# Designing a minibinder against LolA

Our target was the outer membrane lipoprotein carrier protein LolA, from Hyphomicrobiales.

Target sequence: MQGDFVQFGPNGERAEGKFFLARPGRIRFHYLPPARVDIIADGKSVSVKDRKLQTQDIWPLSKTPLRFLLAERINLTSDANVTSVSVEPDLVTVTITEDTTFVQGKLTLIFDSNTRELKQWTVTDAQGLDTSVAIYNVEVGKPTNAKLFEIDYLANVRQNQR

Starting binder: GELETEKIESVEFSKDENGNYKVDLLITYFIYDVGYRSTLNFNYVSDDYDEVLKKYKKKRKLYLKRLEKIYNLVKYGPFSFPYDFFHQ

Predicted structure:
Amino acid sequence: MQGDFVQFGPNGERAEGKFFLARPGRIRFHYLPPARVDIIADGKSVSVKDRKLQTQDIWPLSKTPLRFLLAERINLTSDANVTSVSVEPDLVTVTITEDTTFVQGKLTLIFDSNTRELKQWTVTDAQGLDTSVAIYNVEVGKPTNAKLFEIDYLANVRQNQR
Amino acid sequence: GELETEKIESVEFSKDENGNYKVDLLITYFIYDVGYRSTLNFNYVSDDYDEVLKKYKKKRKLYLKRLEKIYNLVKYGPFSFPYDFFHQ
């Protein structure tokens, strides 16, 4: 699965790019200029690579709301994190919440009620600030290059730095 | 209590075959409590040594300040991980 995305931050900041998705657990967001960022999930970790700053930051996937987006299945009736399901003629809205010692937030998923395709999601942080992402021009069933989902965990390692 | 962290830094200053000065700066930082890892892989080349040193000092300072912000966010939480907020 692949296509385009647009992102709106809490102050109306707009970003856009290409996405590539292979469930379970794998996604790439390739941001277009002026952003020089790639976000990569490889099934275990999530990497934020910033080519302007020349940095890479890696978090466990299990500690991010992205894990719900990338799950093979979400059971709307039995998943304890699902706190709301709203059904409208055109849209299904699913609210997923987190409230752990280290992570607080909310993920709102919006699906087309006829096609059951994901259209949009909103991440709400611990301060109540929203970041929304909508996808479009979505293409399904094309083989995806597995290298798109690779994280270079050794980018910072010099073999002789011991 | 304090978080369990590790920071590994490697810097190399060199001169290339054209007489240009180079710096290669690699910093790796871990917060083991939450499985966080960060890497800076900075390099810069100039025919002016003072410019190379200036860029190195500035980049290193800014990156270390960013690590301090992340440490405080994790320590004093709760924190969130929306995928666009790491660049604050």

Every structure you will meet was computed, and every outcome rests on a prediction about the interface rather than a measured affinity.

## Step 1

We began with Val34Leu + Phe85Ile + Phe86Glu, a variant predicted to perform on par with the starting binder, our first reference. The longer Leu34 kept a contact with target Phe102 and also reached Trp59. In the binder's second helix, neither phenylalanine had made steady contact; Ile85 made none either, while Glu86 met target Leu53 in a shifted pose. Extra contacts brought no clear gain, so the reference stayed.

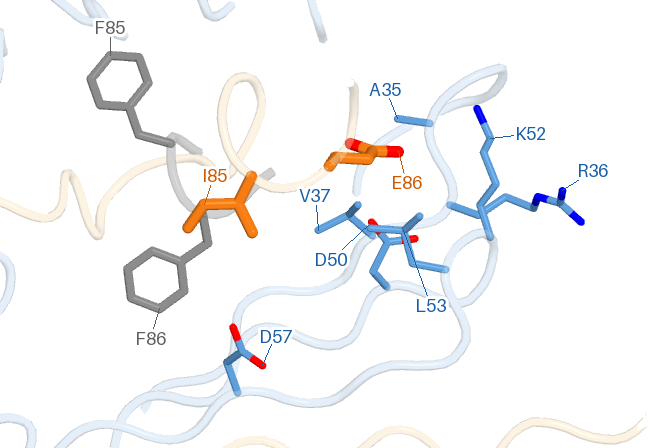
Phe86Glu and Phe85Ile near target Val37 and Leu53, with the old binder overlaid on the new pose, old side chains gray, new ones orange and target residues blue. Dashes in these pictures mark polar contacts in a single prediction; the text goes by what most predictions agree on, which may be fewer bonds.

## Step 2

Once Asn41Leu + Lys59Trp + Pro78Ser was introduced, predicted binding became far weaker. Binder Asn41 had paired its backbone with target Gln54, Lys59 had hydrogen-bonded to the backbone of target Leu53, and Pro78 had rested on target Gln104 and Ala126. The variant could not be placed reliably. Perhaps bulky tryptophan could not mimic lysine's flexible reach, but we could not separate the substitutions.

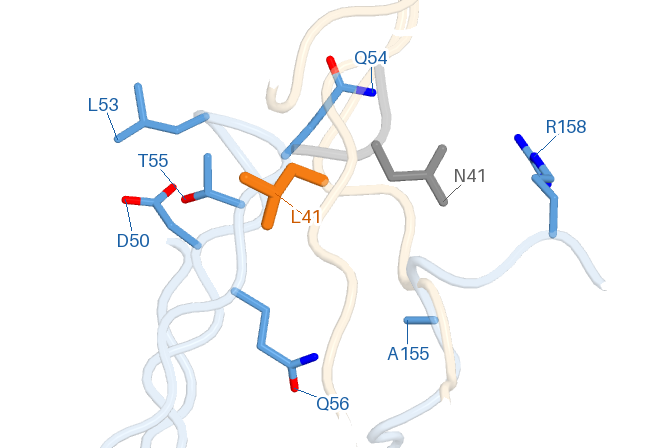
Asn41Leu near target Gln54 and Thr55, with the variant overlaid on the earlier pose.

## Step 3

Swapped into the reference, Ser38Asp + Phe42Tyr + Tyr83Phe severely impaired modelled binding, leaving no trustworthy pose. Ser38, on the binder's third strand, had hydrogen-bonded to target Asp57, so an aspartate there plausibly set two negative charges against each other. Binder Phe42 had only grazed target Gln54, while Tyr83 had leaned on target Ile39.

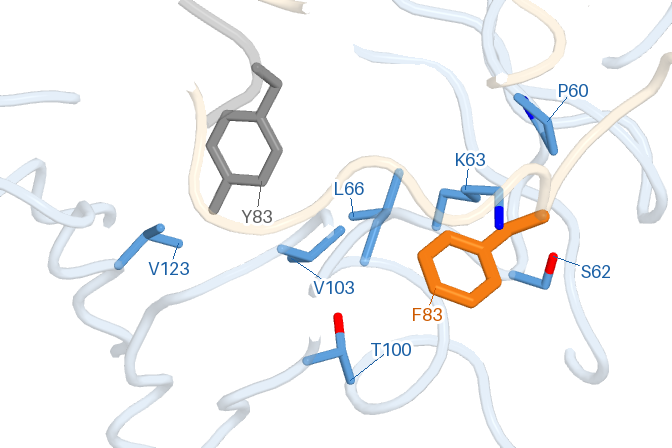
Tyr83Phe near target Leu66 and Val123, with the variant superimposed on the earlier pose.

## Step 4

Against the target, the Ser10Asp + Glu12Ile + Phe81Pro variant was predicted to perform better than the reference. Two previously idle positions on the binder's first strand reached target Arg158, Asp10 through a salt bridge and Ile12 only lightly. In a binder loop, Phe81 had sat against target Val46, Val48 and Thr64, whereas Pro81 met Trp59 and Val103.

Nearby, binder Phe79 gained a backbone hydrogen bond with target Phe102, Phe85 reached target Trp59, and His87 bonded to target Thr131. Proline restricts the backbone and may have reorganized this segment, though its share of the gain was unknown. We carried all three substitutions forward as the new reference.

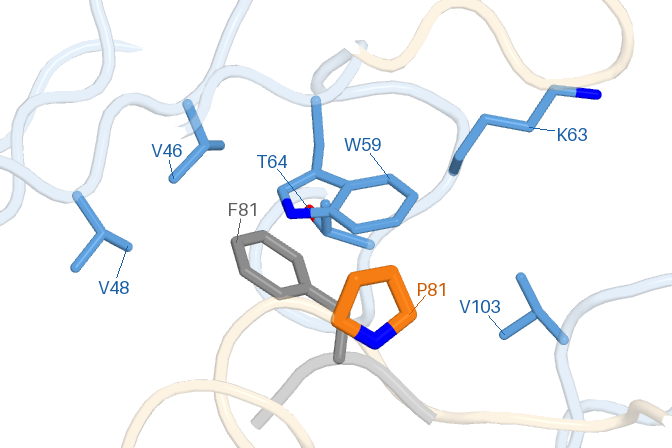
Phe81Pro among target Val46, Val48, Trp59, Thr64 and Val103.

## Step 5

With Asp10Asn + Tyr63Leu + Arg66Leu introduced, the design became a far weaker binder in the prediction, with no dependable pose. Two salt bridges had lost their binder charge: Asp10 to target Arg158, and Arg66, in the first helix, to target Asp57. The Tyr63 ring that had lain on target Thr55 was gone too. Any of these losses could have mattered.

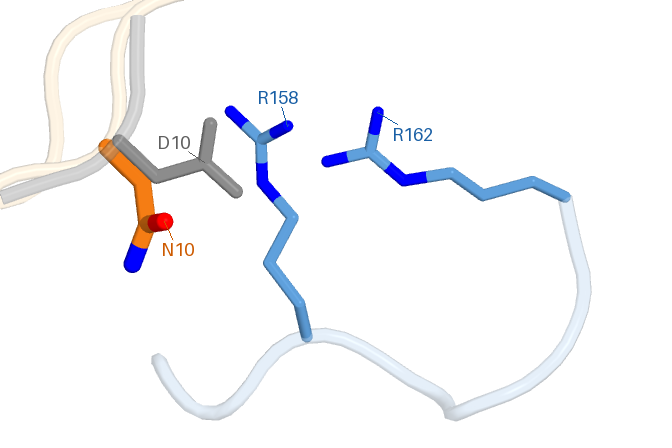
Asp10Asn near target Arg158 and Arg162, with the variant placed on the earlier pose.

## Step 6

Put into the reference, Tyr36Asn + Arg37Lys + Lys59Arg impaired predicted binding. Binder Lys37 and Arg59 preserved their predecessors' contacts, and Lys37 added a hydrogen bond to target Asn156. Binder Tyr36, however, had bonded to target Asp57 and covered both it and Trp59. Asn36 still touched Trp59 but bonded to the backbone of target Ile58 instead. That made the lost ring a reasonable suspect, although contacts elsewhere also changed.

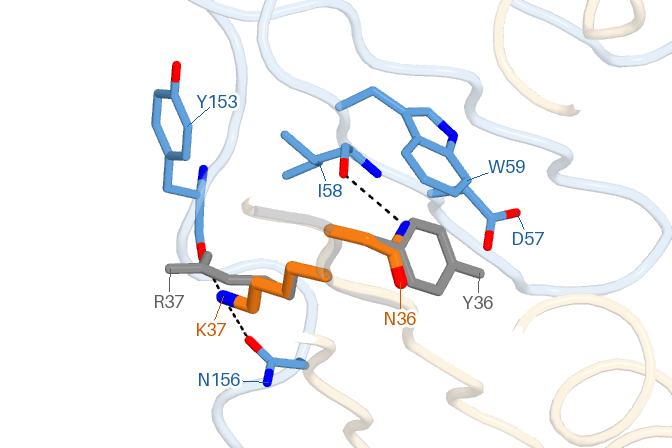
Arg37Lys and Tyr36Asn beside target Asp57, Ile58, Trp59 and Asn156.

## Step 7

The Leu26Trp + Lys59Glu + Ser80Ala variant was computed to perform far worse than the reference. Leu26, on the binder's second strand, had nestled against target Asn156, Val157 and Arg158; Trp26 found no steady partner. Glu59 lost the bond to the backbone of target Leu53, presumably because a carboxylate cannot donate one. Binder position 80 traded target Gln104 and Asp125 for Thr131, and the pose moved.

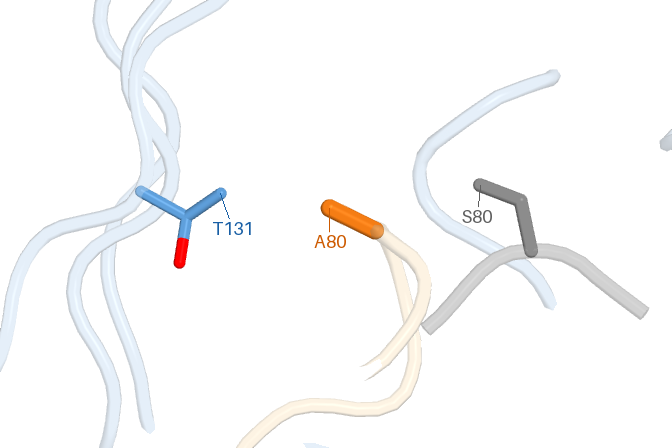
Ser80Ala beside target Thr131, with the old binder overlaid on the new pose.

## Step 8

After Asp10Gly + Leu40Val + Phe86Ala went in, the expected binding became far weaker. Notice that every side chain shrank. Gly10 gave up the salt bridge to target Arg158, and Val40 kept target Thr55 but lost Gln54. Binder Phe86, which in this reference lay against target Gln7, Tyr31 and Val37, became an alanine without steady contact. The binder shifted, perhaps because several supports went at once.

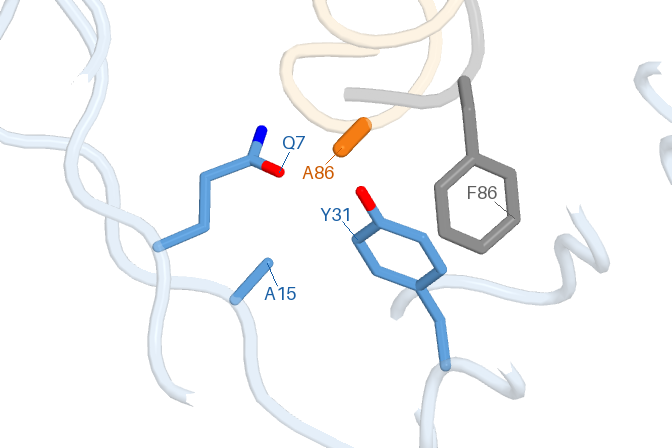
Phe86Ala near target Gln7, Ala15 and Tyr31, with the old binder superimposed on the new pose.

## Step 9

Swapping in Ser38Asp + Tyr83Asp + Gln88Ile sharply impaired predicted binding, and no reliable pose emerged. Binder Gln88 had had no steady partner, but Tyr83 had covered target Val123 and Thr131, a surface probably ill suited to a small charged group. Asp38 again risked repelling target Asp57, although it was never tested alone.

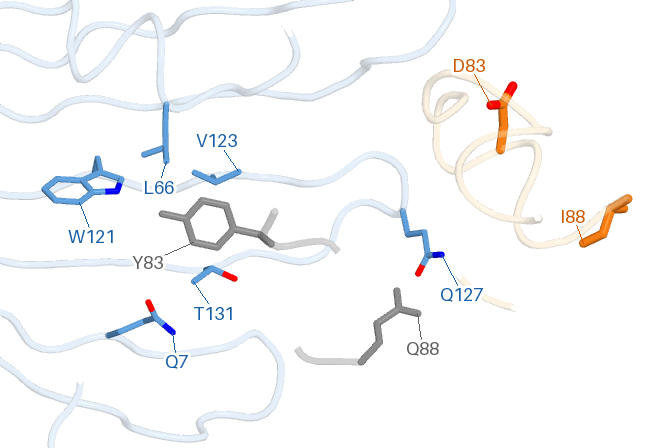
Gln88Ile and Tyr83Asp with target Trp121, Val123 and Thr131, the variant overlaid on the earlier pose.

## Step 10

Against the target, Asp24Trp + Gly35Arg + Tyr36Asn was modelled as performing far worse than the reference. Binder Asp24 had brushed target Arg158, while Trp24 settled on target Gln159. Arg35, like the glycine before it, only skimmed the surface around target Trp59, and Asn36 again lost target Asp57. The pose shifted and a hydrogen bond from binder Asn41 to target Gln54 disappeared, suggesting a disturbance along the third strand.

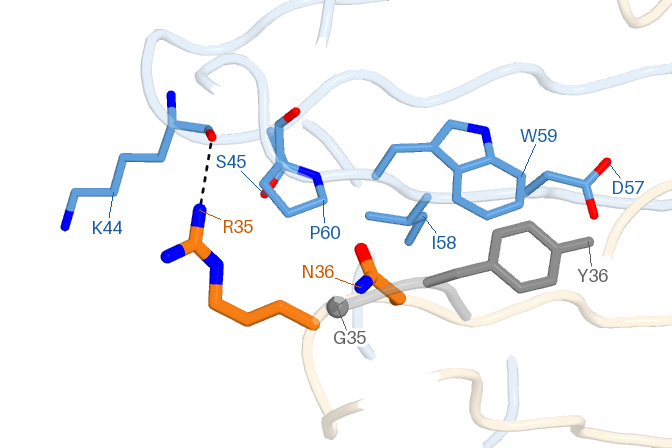
Tyr36Asn and Gly35Arg beside target Asp57, Trp59 and Pro60.

## Step 11

Once Lys54Glu + Pro78Lys + Phe86Leu was introduced, the design became a tighter binder in the prediction. Binder position 54 made no steady contact either way. Position 78 moved from target Gln104 to Ala126, and Leu86 kept only target Val37 of the phenylalanine's partners.

These local changes did not readily explain the gain, which may have come from adjustments elsewhere: binder Leu3 reached target Phe102, Val34 made a backbone hydrogen bond to target Lys63, and Pro81 met target Thr64. Binder Phe79 let go of target Phe102, so that contact seemed dispensable. This variant became the reference.

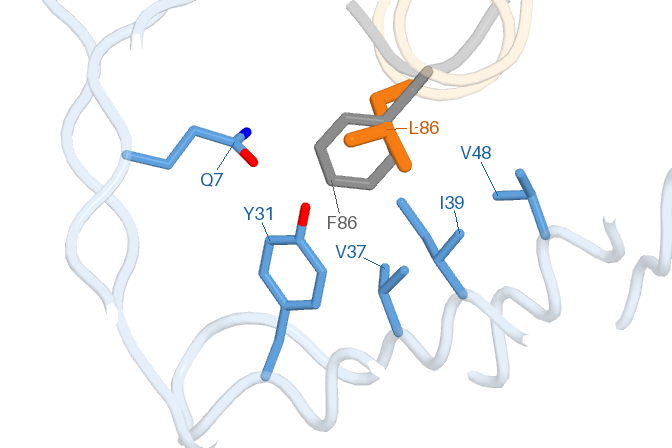
Phe86Leu among target Gln7, Tyr31 and Val37.

## Step 12

Placed in the new reference, Phe79Glu + Pro81Arg + Tyr83His impaired computed binding. Binder positions 79 and 81 both left target Trp59 as the pose shifted, although Arg81 formed a salt bridge with target Asp125. Binder Tyr83 had touched target Gln7, Ile39, Val123, Thr131 and Val133 and hydrogen-bonded to Trp121; histidine kept only Thr131. The new charge pair apparently could not repay so much lost packing.

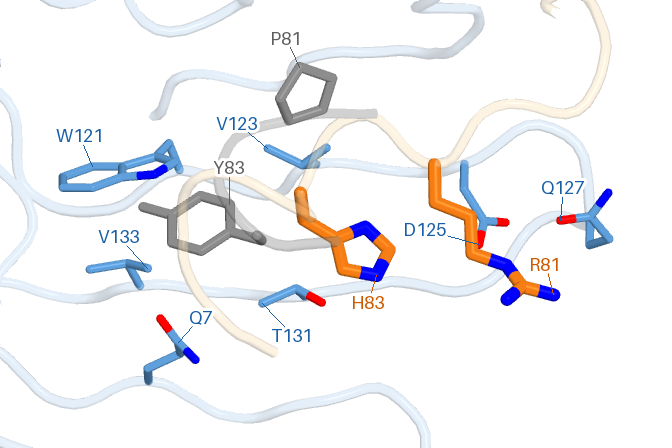
Tyr83His and Pro81Arg near target Trp121, Val123, Asp125 and Thr131.

## Step 13

The Leu40Ile + Pro82Ile + Phe85Lys variant was predicted to perform worse than the reference. Binder Ile40 exchanged target Gln54 for Thr55, and Ile82 added target Thr64 to the proline's partners, Val46 and Leu66. Phe85 had spanned target Val48, Asp57 and Trp59; lysine kept only Val48 and bonded to target Thr55. Losing that ring may have unsettled the second helix, since binder Tyr83 also left target Gln7 and Ile39.

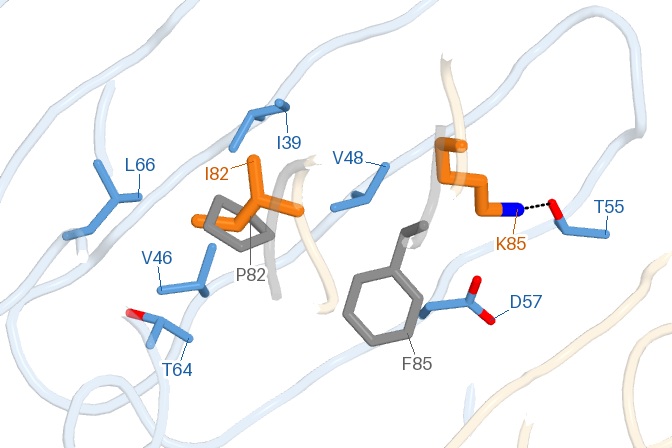
Phe85Lys and Pro82Ile among target Val46, Val48, Thr55 and Leu66.

## Step 14

With Phe42Leu + Tyr63Glu + Arg66Met in place, modelled binding became far weaker, and the binder's position was uncertain. Its Phe42 had scarcely met target Gln54, but Tyr63 had rested on target Thr55 and Arg66 had paired with target Asp57. Step 5 had replaced the same two helix residues with a similar result, suggesting that one or both mattered.

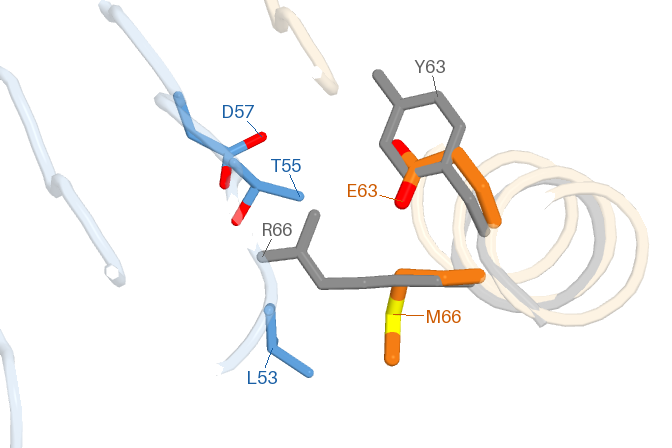
Arg66Met and Tyr63Glu near target Thr55 and Asp57, with the variant set on the earlier pose.

## Step 15

Swapped into the reference, Lys59Arg + Pro82Tyr + Leu86Lys impaired predicted binding. Arg59 again held the backbone of target Leu53. Tyr82 left target Val46 and Leu66 for Pro65, Gly105 and Val123, while Lys86 lost target Val37 and only grazed Gln7 and Tyr31. Binder Tyr83 also lost its bond to target Trp121. Added bulk and charge plausibly spoiled the second helix's fit.

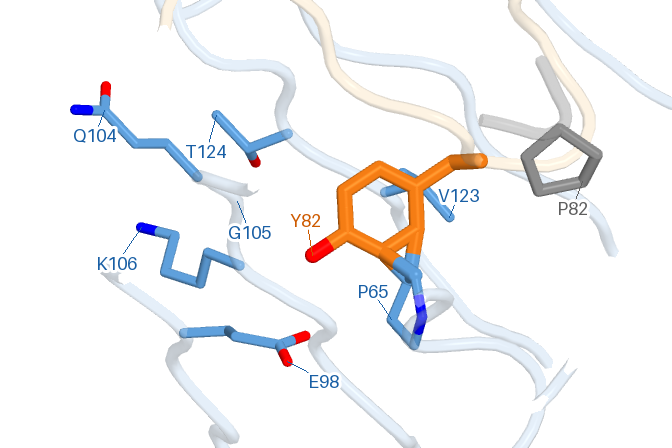
Pro82Tyr near target Pro65, Gly105 and Val123.

## What the predictions favored

The best design came from step 11. It carried Ser10Asp + Glu12Ile + Lys54Glu + Pro78Lys + Phe81Pro + Phe86Leu and was predicted to bind far better than the start, with a confidently modelled interface.

Final binder: GELETEKIEDVIFSKDENGNYKVDLLITYFIYDVGYRSTLNFNYVSDDYDEVLEKYKKKRKLYLKRLEKIYNLVKYGKFSPPYDFLHQ

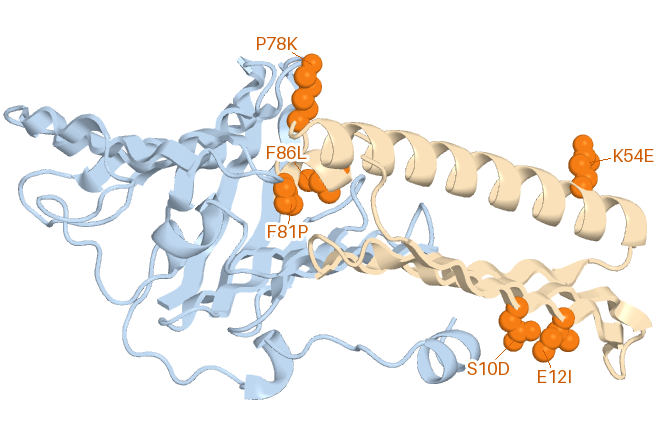
The whole final complex, with the target pale blue, the binder pale orange and side chains that differ from the start as orange spheres.

So what did this target want? First, the predictions favored strand pairing, with the backbones of binder Arg37, Thr39 and Asn41 bonded to target Ile58, Gln56 and Gln54. They favored hydrogen-bond donors and positive charge around target Asp57, supplied by binder Tyr36, Ser38 and Arg66. Alongside sat the binder's aromatic Tyr63 on target Thr55 and a long donor, Lys59, at target Leu53.

Second, they favored largely nonpolar packing. Binder Val34, Tyr36, Val74, Phe79, Pro81 and Phe85 gathered around target Trp59. Compact Pro82 met target Val46 and Leu66, Leu86 met target Val37, and Tyr83 offered a ring to the patch around target Val123 and a hydrogen bond to Trp121. The salt bridge from binder Asp10 was absent from the final contacts.

Finally, the predictions disfavored designs that put an acid at binder position 38 or 59, stripped the ring from 36, replaced 63 and 66 together, or put charge into the established packing at 79, 81, 83, 85 and 86. Because substitutions always came in groups, each of these preferences remained an inference.